The starting design was an antibody Fv modelled against a carrier domain-containing protein from Streptomyces. It sat on a surface of helices and loops, which it gripped with CDR-H2 and CDR-H3 of the heavy domain (VH) and CDR-L1 and CDR-L3 of the light domain (VL).

Target sequence: MHTKQLTDTIIAFWERATGEDGLTPEDNFFDLGGDSLTAATILALVQREYGLEAELSLIFDNPTVEEFVESLDEKLTTAPHQGADV

Starting design: VH: EVQLVESGGGLVQPGRSLRLSCTASGFTLSNYLISWVRQAPGKGLEWVAEILGGDDVSHTEYAESVKGRFTISRDDSKSIVYLQMNSLRTEDTALYYCTRFPHLPRLGRGKELDGTGVWGKGTTVTVSS VL: DIQMTQSPSSVSASVGDRVTITCRASQSVYSFLNWYQQKPGKAPKLLIYAASNLQSGVPSRFSGSGSGTDFTLTISSLQPEDFASYFCQQDSSGTVTFGGGTKVEME

All structures and binding outcomes here were computational estimates, and none was measured. Numbering is sequential along each chain, and binder residues are marked VH or VL.

VH Leu52, Val57 and His103 lay along the target helix bearing Leu37, Thr41 and Leu45. Salt bridges joined VH Asp56 to target Arg16, and VH Arg106 and Arg109 to target Glu20. VL Tyr30 and Phe32 met target Phe60, while VL Asp91 hydrogen-bonded to target Ser36. Each candidate was made from the current lead, initially this design, and compared with it.

The first candidate changed VH Leu104 to Tyr in CDR-H3, where the leucine rested against target Asp35 and made a backbone hydrogen bond to it. The mutation was predicted to be harmless but no real help, and it was not kept. Tyrosine preserved both contacts, and neighbouring VH His103 also came to touch and hydrogen-bond to that aspartate. The backbone may have mattered more here than the side chain.

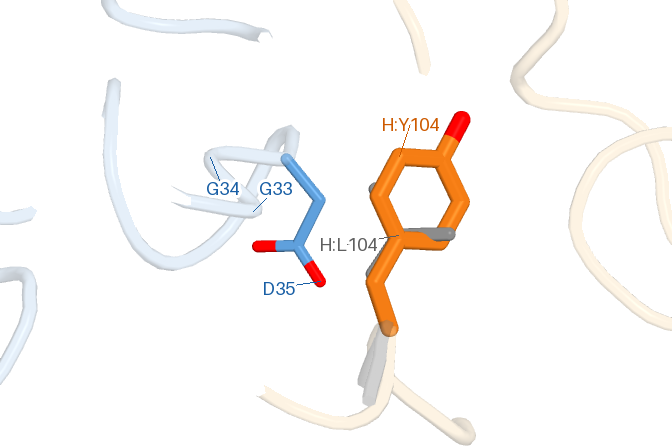
VH Leu104 to Tyr, with the old side chain in gray, the new one in orange, and target Gly33, Gly34 and Asp35 in blue. Throughout, dashed lines are the polar contacts of just the one model drawn; only those that persist from model to model count as bonds in the text.

VH Leu104 to Pro altered the same contact with target Asp35. Predicted affinity fell, and the complex could not be modelled reliably. Proline lacks an amide hydrogen and restricts the backbone, so it probably disturbed a bonding geometry that leucine and tyrosine both allowed.

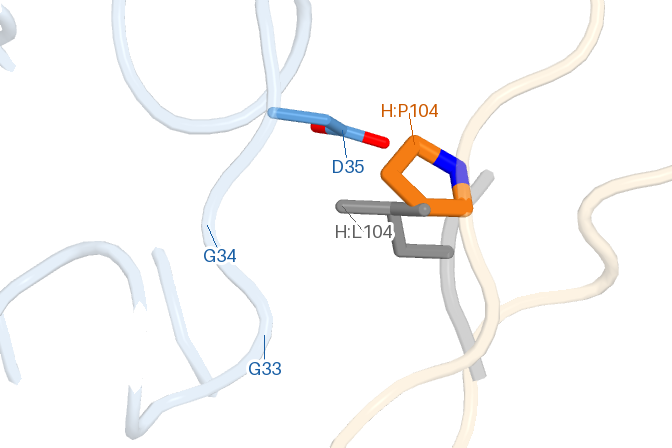
VH Leu104 to Pro beside target Gly33, Gly34 and Asp35.

In CDR-L1, VL Phe32 to Tyr added a hydroxyl to a ring nestled against target Phe30, Asp35 and Phe60. This was expected to reduce affinity. No dependable pose emerged, but the hydroxyl may have lacked room or a good partner among those side chains.

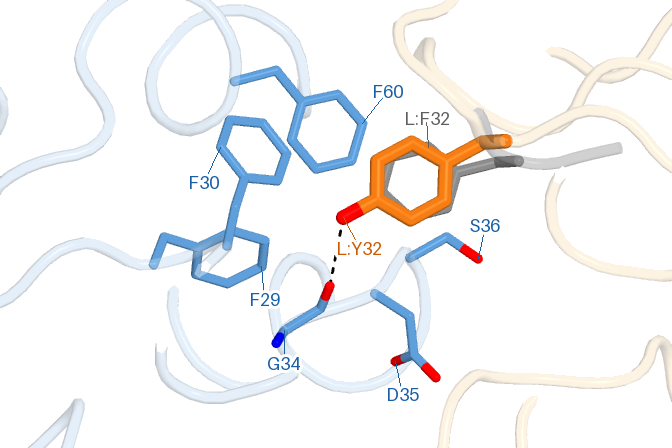
VL Phe32 to Tyr among target Phe30, Asp35, Ser36 and Phe60.

VL Tyr30 to Phe removed the hydroxyl from a CDR-L1 residue that leaned on target Phe60 and hydrogen-bonded to target Asp61. The modelled interaction got weaker, and the binder's placement became uncertain. Since phenylalanine retained the ring, the missing hydrogen bond was the likely cause.

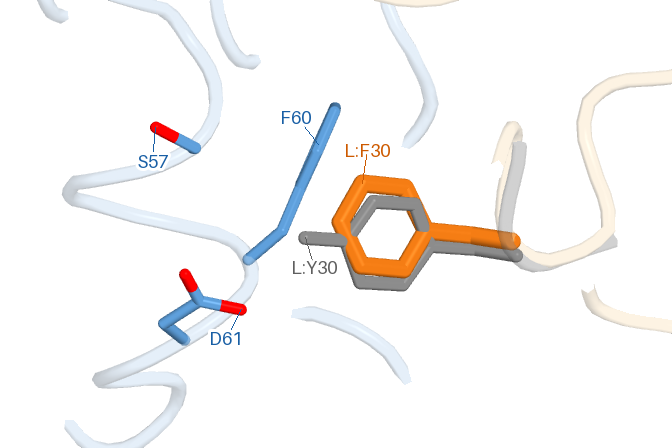
VL Tyr30 to Phe, overlaid on the earlier pose, with target Ser57, Phe60 and Asp61.

VL Tyr30 to Thr offered target Phe60 and Asp61 a hydroxyl on a short, branched side chain. The change was predicted to be harmful and gave no trustworthy structure. Threonine was probably too short to replace either of the tyrosine's contacts.

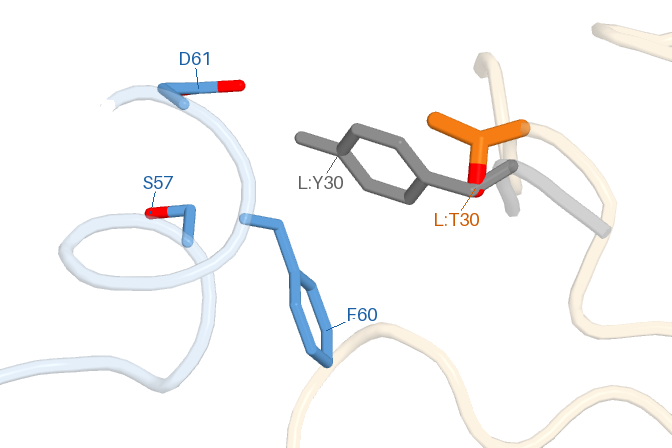
VL Tyr30 to Thr, overlaid on the earlier pose, near target Ser57, Phe60 and Asp61.

VL Tyr30 to Asn put an amide opposite the same two target residues. Predicted affinity fell, with the pose unresolved. Together, these substitutions suggested that the site needed both a ring against target Phe60 and a hydroxyl held far enough out to reach target Asp61.

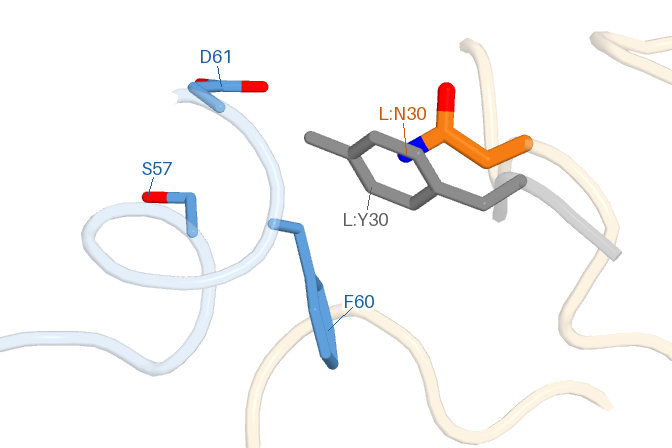
VL Tyr30 to Asn, overlaid on the earlier pose, facing target Ser57, Phe60 and Asp61.

VL Phe32 to His exchanged the ring touching target Phe30, Asp35 and Phe60 for a smaller, more polar one. The result was a weaker modelled interaction, without a settled pose. As with tyrosine, adding polarity beside the target's phenylalanines seemed a poor fit.

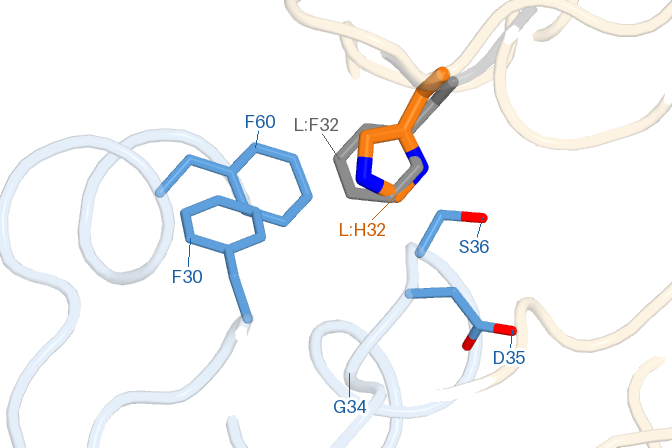
VL Phe32 to His, overlaid on the earlier pose, with target Phe30, Asp35 and Phe60.

In CDR-L3, VL Ser92 to Lys replaced a small residue that only grazed target Leu56 and Phe60. The mutation was expected to reduce affinity. Its contacts could not be assigned, though a long, charged side chain may have been hard to accommodate beside those hydrophobic residues.

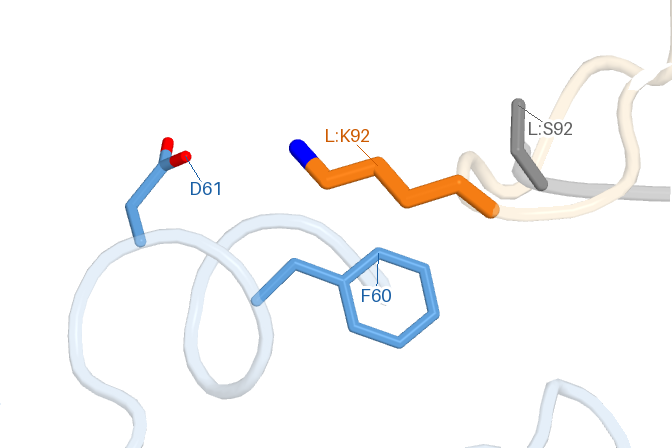
VL Ser92 to Lys near target Phe60 and Asp61.

VL Ser92 to Met presented a long but uncharged side chain to the same spot by target Leu56 and Phe60. This too was predicted to be harmful, and no clear binding mode appeared. Charge alone therefore seemed insufficient to explain the lysine result, and limited space looked more likely.

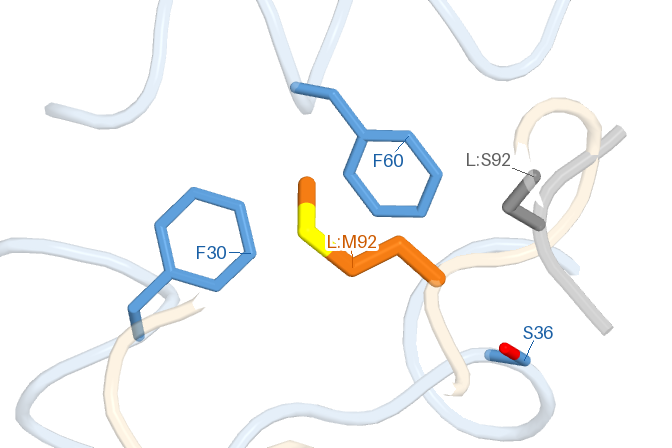
VL Ser92 to Met with target Phe30, Ser36 and Phe60.

VH His103 to Arg changed a CDR-H3 residue that lay against target Leu37. The modelled interaction weakened and the pose was unreliable, leaving the starting design as the current lead. Although target Asp35 was nearby, arginine may have been too long for the space occupied by the compact ring.

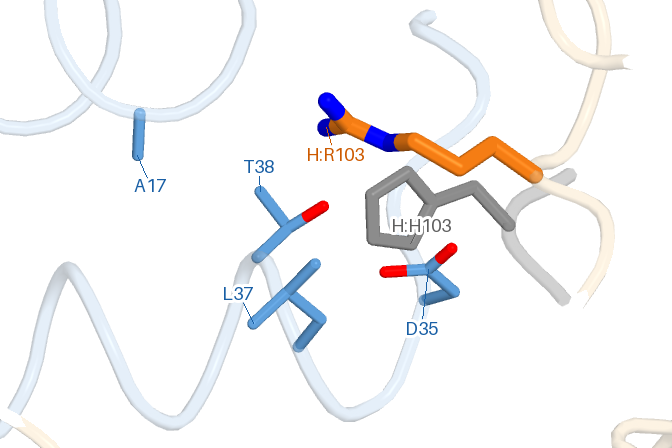
VH His103 to Arg beside target Asp35, Leu37 and Thr38.

VH Gly54 to Ile added a branched hydrophobic side chain in CDR-H2, where glycine had made no consistent contact. Predicted affinity rose, and this candidate became the current lead. The isoleucine settled onto target Thr41 and Leu45. VH Asp55 formed salt bridges with target Arg16 and Arg48, while VH Asp56 lost its polar bonds to them. VH Gly108 gained a backbone hydrogen bond to target Glu20, and VH Leu52 left target Leu37. Covering more of the helix probably helped, though the rearranged charge pairs may also have contributed.

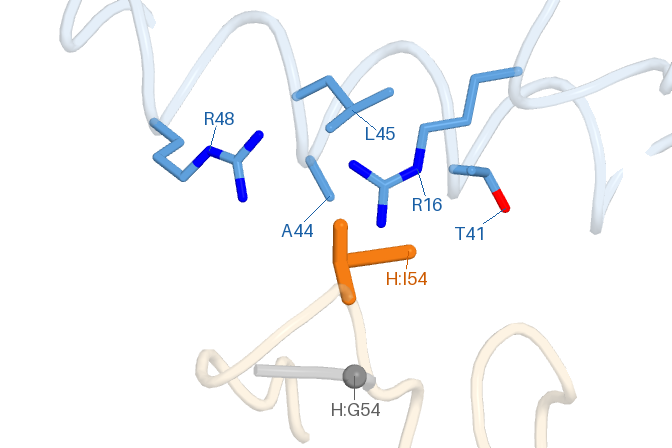
VH Gly54 to Ile with target Arg16, Thr41, Leu45 and Arg48.

VL Ser93 to Met lengthened a CDR-L3 residue that had brushed target Leu56. It was expected to reduce affinity and was dropped. Methionine reached target Phe60 and the pose shifted, adding contacts with target Phe30, Ala44 and Gln47. However, VH Asp55 lost its salt bridge to target Arg16, and VH Leu104 lost its hold on target Asp35. Those losses apparently outweighed the new packing.

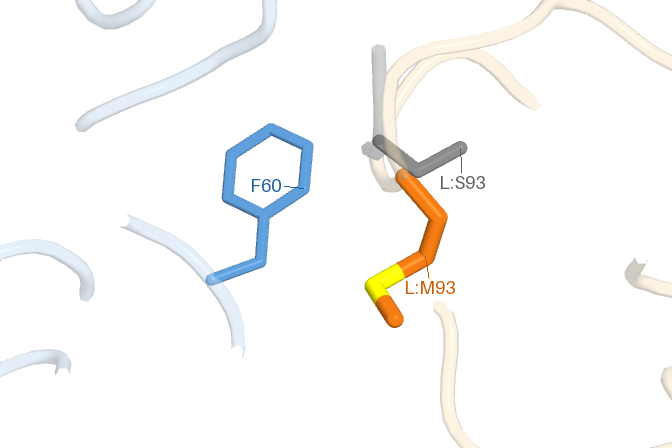
VL Ser93 to Met near target Phe60, with the old binder overlaid on the new pose.

VL Gly94 to Arg changed the adjacent position, also in only faint contact with target Leu56. The modelled interaction got stronger, and the mutation joined VH Ile54 in the current lead. Arginine hydrogen-bonded to the backbone of target Ala54, lay along target Glu55 and made a backbone hydrogen bond with it. Its length and positive charge likely suited this acidic loop.

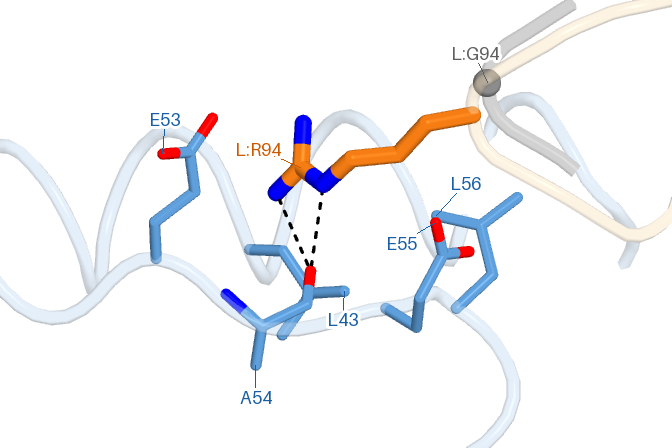
VL Gly94 to Arg alongside target Glu53, Ala54, Glu55 and Leu56.

VH Leu113 to Arg replaced a CDR-H3 residue that had no lasting contact with the target. The mutation was expected to enhance affinity and was carried forward as well. Arginine formed a salt bridge with target Asp35 and a hydrogen bond with target Thr38, neither possible for a leucine side chain. VH Arg109 also gained a salt bridge to target Asp27 and packing against target Leu32, so the benefit may have been spread across the loop.

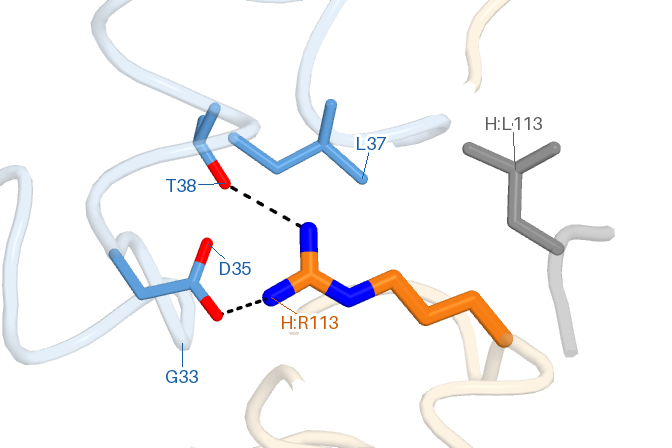
VH Leu113 to Arg with target Asp35, Leu37 and Thr38.

VH Arg109 to Ile swapped out the residue that now paired with target Asp27, touched target Leu32 and shared a backbone-to-backbone hydrogen bond with target Asp31. Predicted affinity fell, so arginine stayed. Isoleucine made no stable contact, and VH His103 stopped packing against target Asp35. The position seemed to depend on arginine's reach and charge.

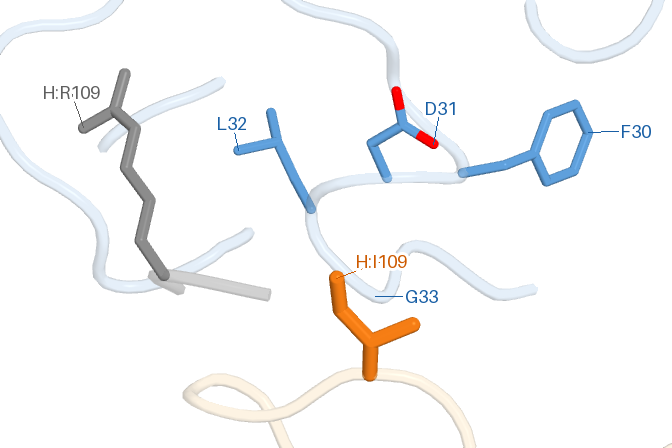
VH Arg109 to Ile near target Asp31 and Leu32, with the old binder overlaid on the new pose.

VH His103 to Asp replaced a ring that by now touched target Asp35 and Leu37 and hydrogen-bonded to the former. The mutation was predicted to be harmful and was set aside. It put a negative charge close to target Asp35, making repulsion a likely cause. VH Tyr32 picked up contact with target Leu37, but VH Arg109 lost target Asp27 and Leu32. Neither charged replacement appeared to reproduce histidine's mix of packing and hydrogen bonding.

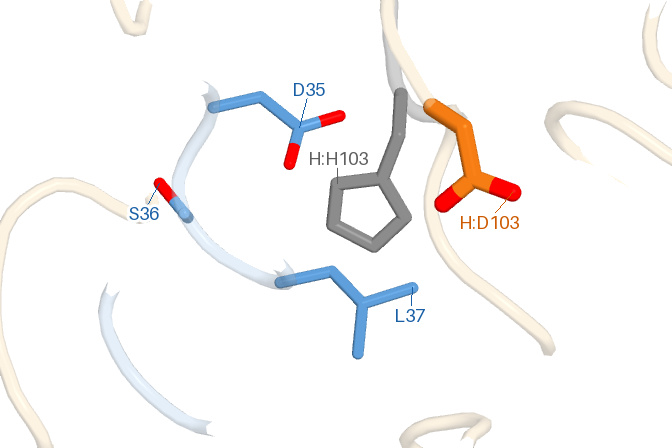
VH His103 to Asp beside target Asp35, Ser36 and Leu37.

VL Ser92 to Asn modestly enlarged the serine, which in the current lead skimmed target Glu55, Leu56 and Phe60. Predicted affinity fell sharply. Asparagine pressed against target Phe60, while VH Leu33, His59 and Arg109 lost their packing against target Leu37, Ala44 and Leu32, respectively. Consistent with the lysine and methionine results, extra bulk here may have kept the whole Fv from seating closely.

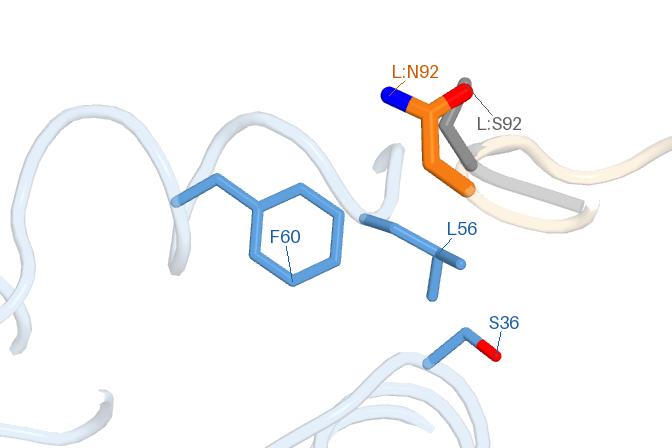
VL Ser92 to Asn with target Ser36, Leu56 and Phe60.

The best design overall combined VH Gly54 to Ile, VL Gly94 to Arg and VH Leu113 to Arg. Its modelled interaction was far stronger than that of the starting design, and its interface was predicted with confidence.

Final design: VH: EVQLVESGGGLVQPGRSLRLSCTASGFTLSNYLISWVRQAPGKGLEWVAEILGIDDVSHTEYAESVKGRFTISRDDSKSIVYLQMNSLRTEDTALYYCTRFPHLPRLGRGKERDGTGVWGKGTTVTVSS VL: DIQMTQSPSSVSASVGDRVTITCRASQSVYSFLNWYQQKPGKAPKLLIYAASNLQSGVPSRFSGSGSGTDFTLTISSLQPEDFASYFCQQDSSRTVTFGGGTKVEME

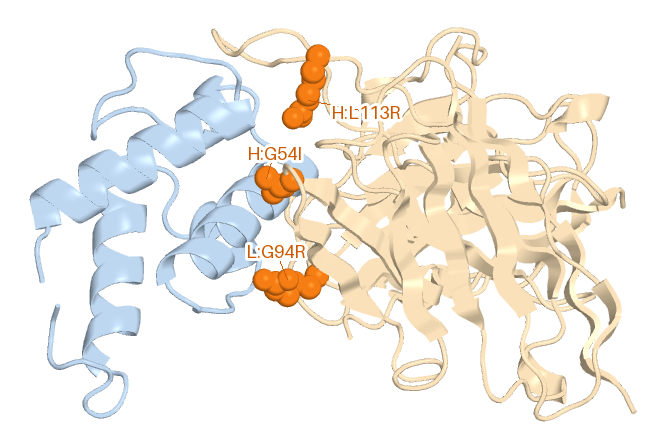
The whole final complex, with the target in pale blue, the binder in pale orange and the side chains that differ from the start as orange spheres.

The predictions favored a binder centred on target Asp35 and the nearby Phe30, Leu37 and Phe60. That meant a compact, hydrogen-bonding ring at VH His103, an available backbone at VH 104 (leucine or tyrosine), a nonpolar ring at VL Phe32, and both ring and hydroxyl at VL Tyr30. Around this centre, they favored hydrophobic cover for the target helix from VH Ile54, accompanied by VH Asp55 facing target Arg16 and Arg48. Long, positive side chains suited the acidic patches, with VH Arg109 at target Asp27, VH Arg113 at target Asp35 and VL Arg94 along target Glu55. The predictions argued against proline at VH 104, arginine or aspartate at VH 103, and more polar rings at VL 32. They also favored keeping VL Ser92 and Ser93 small, since added packing against target Phe60 came with lost contacts elsewhere.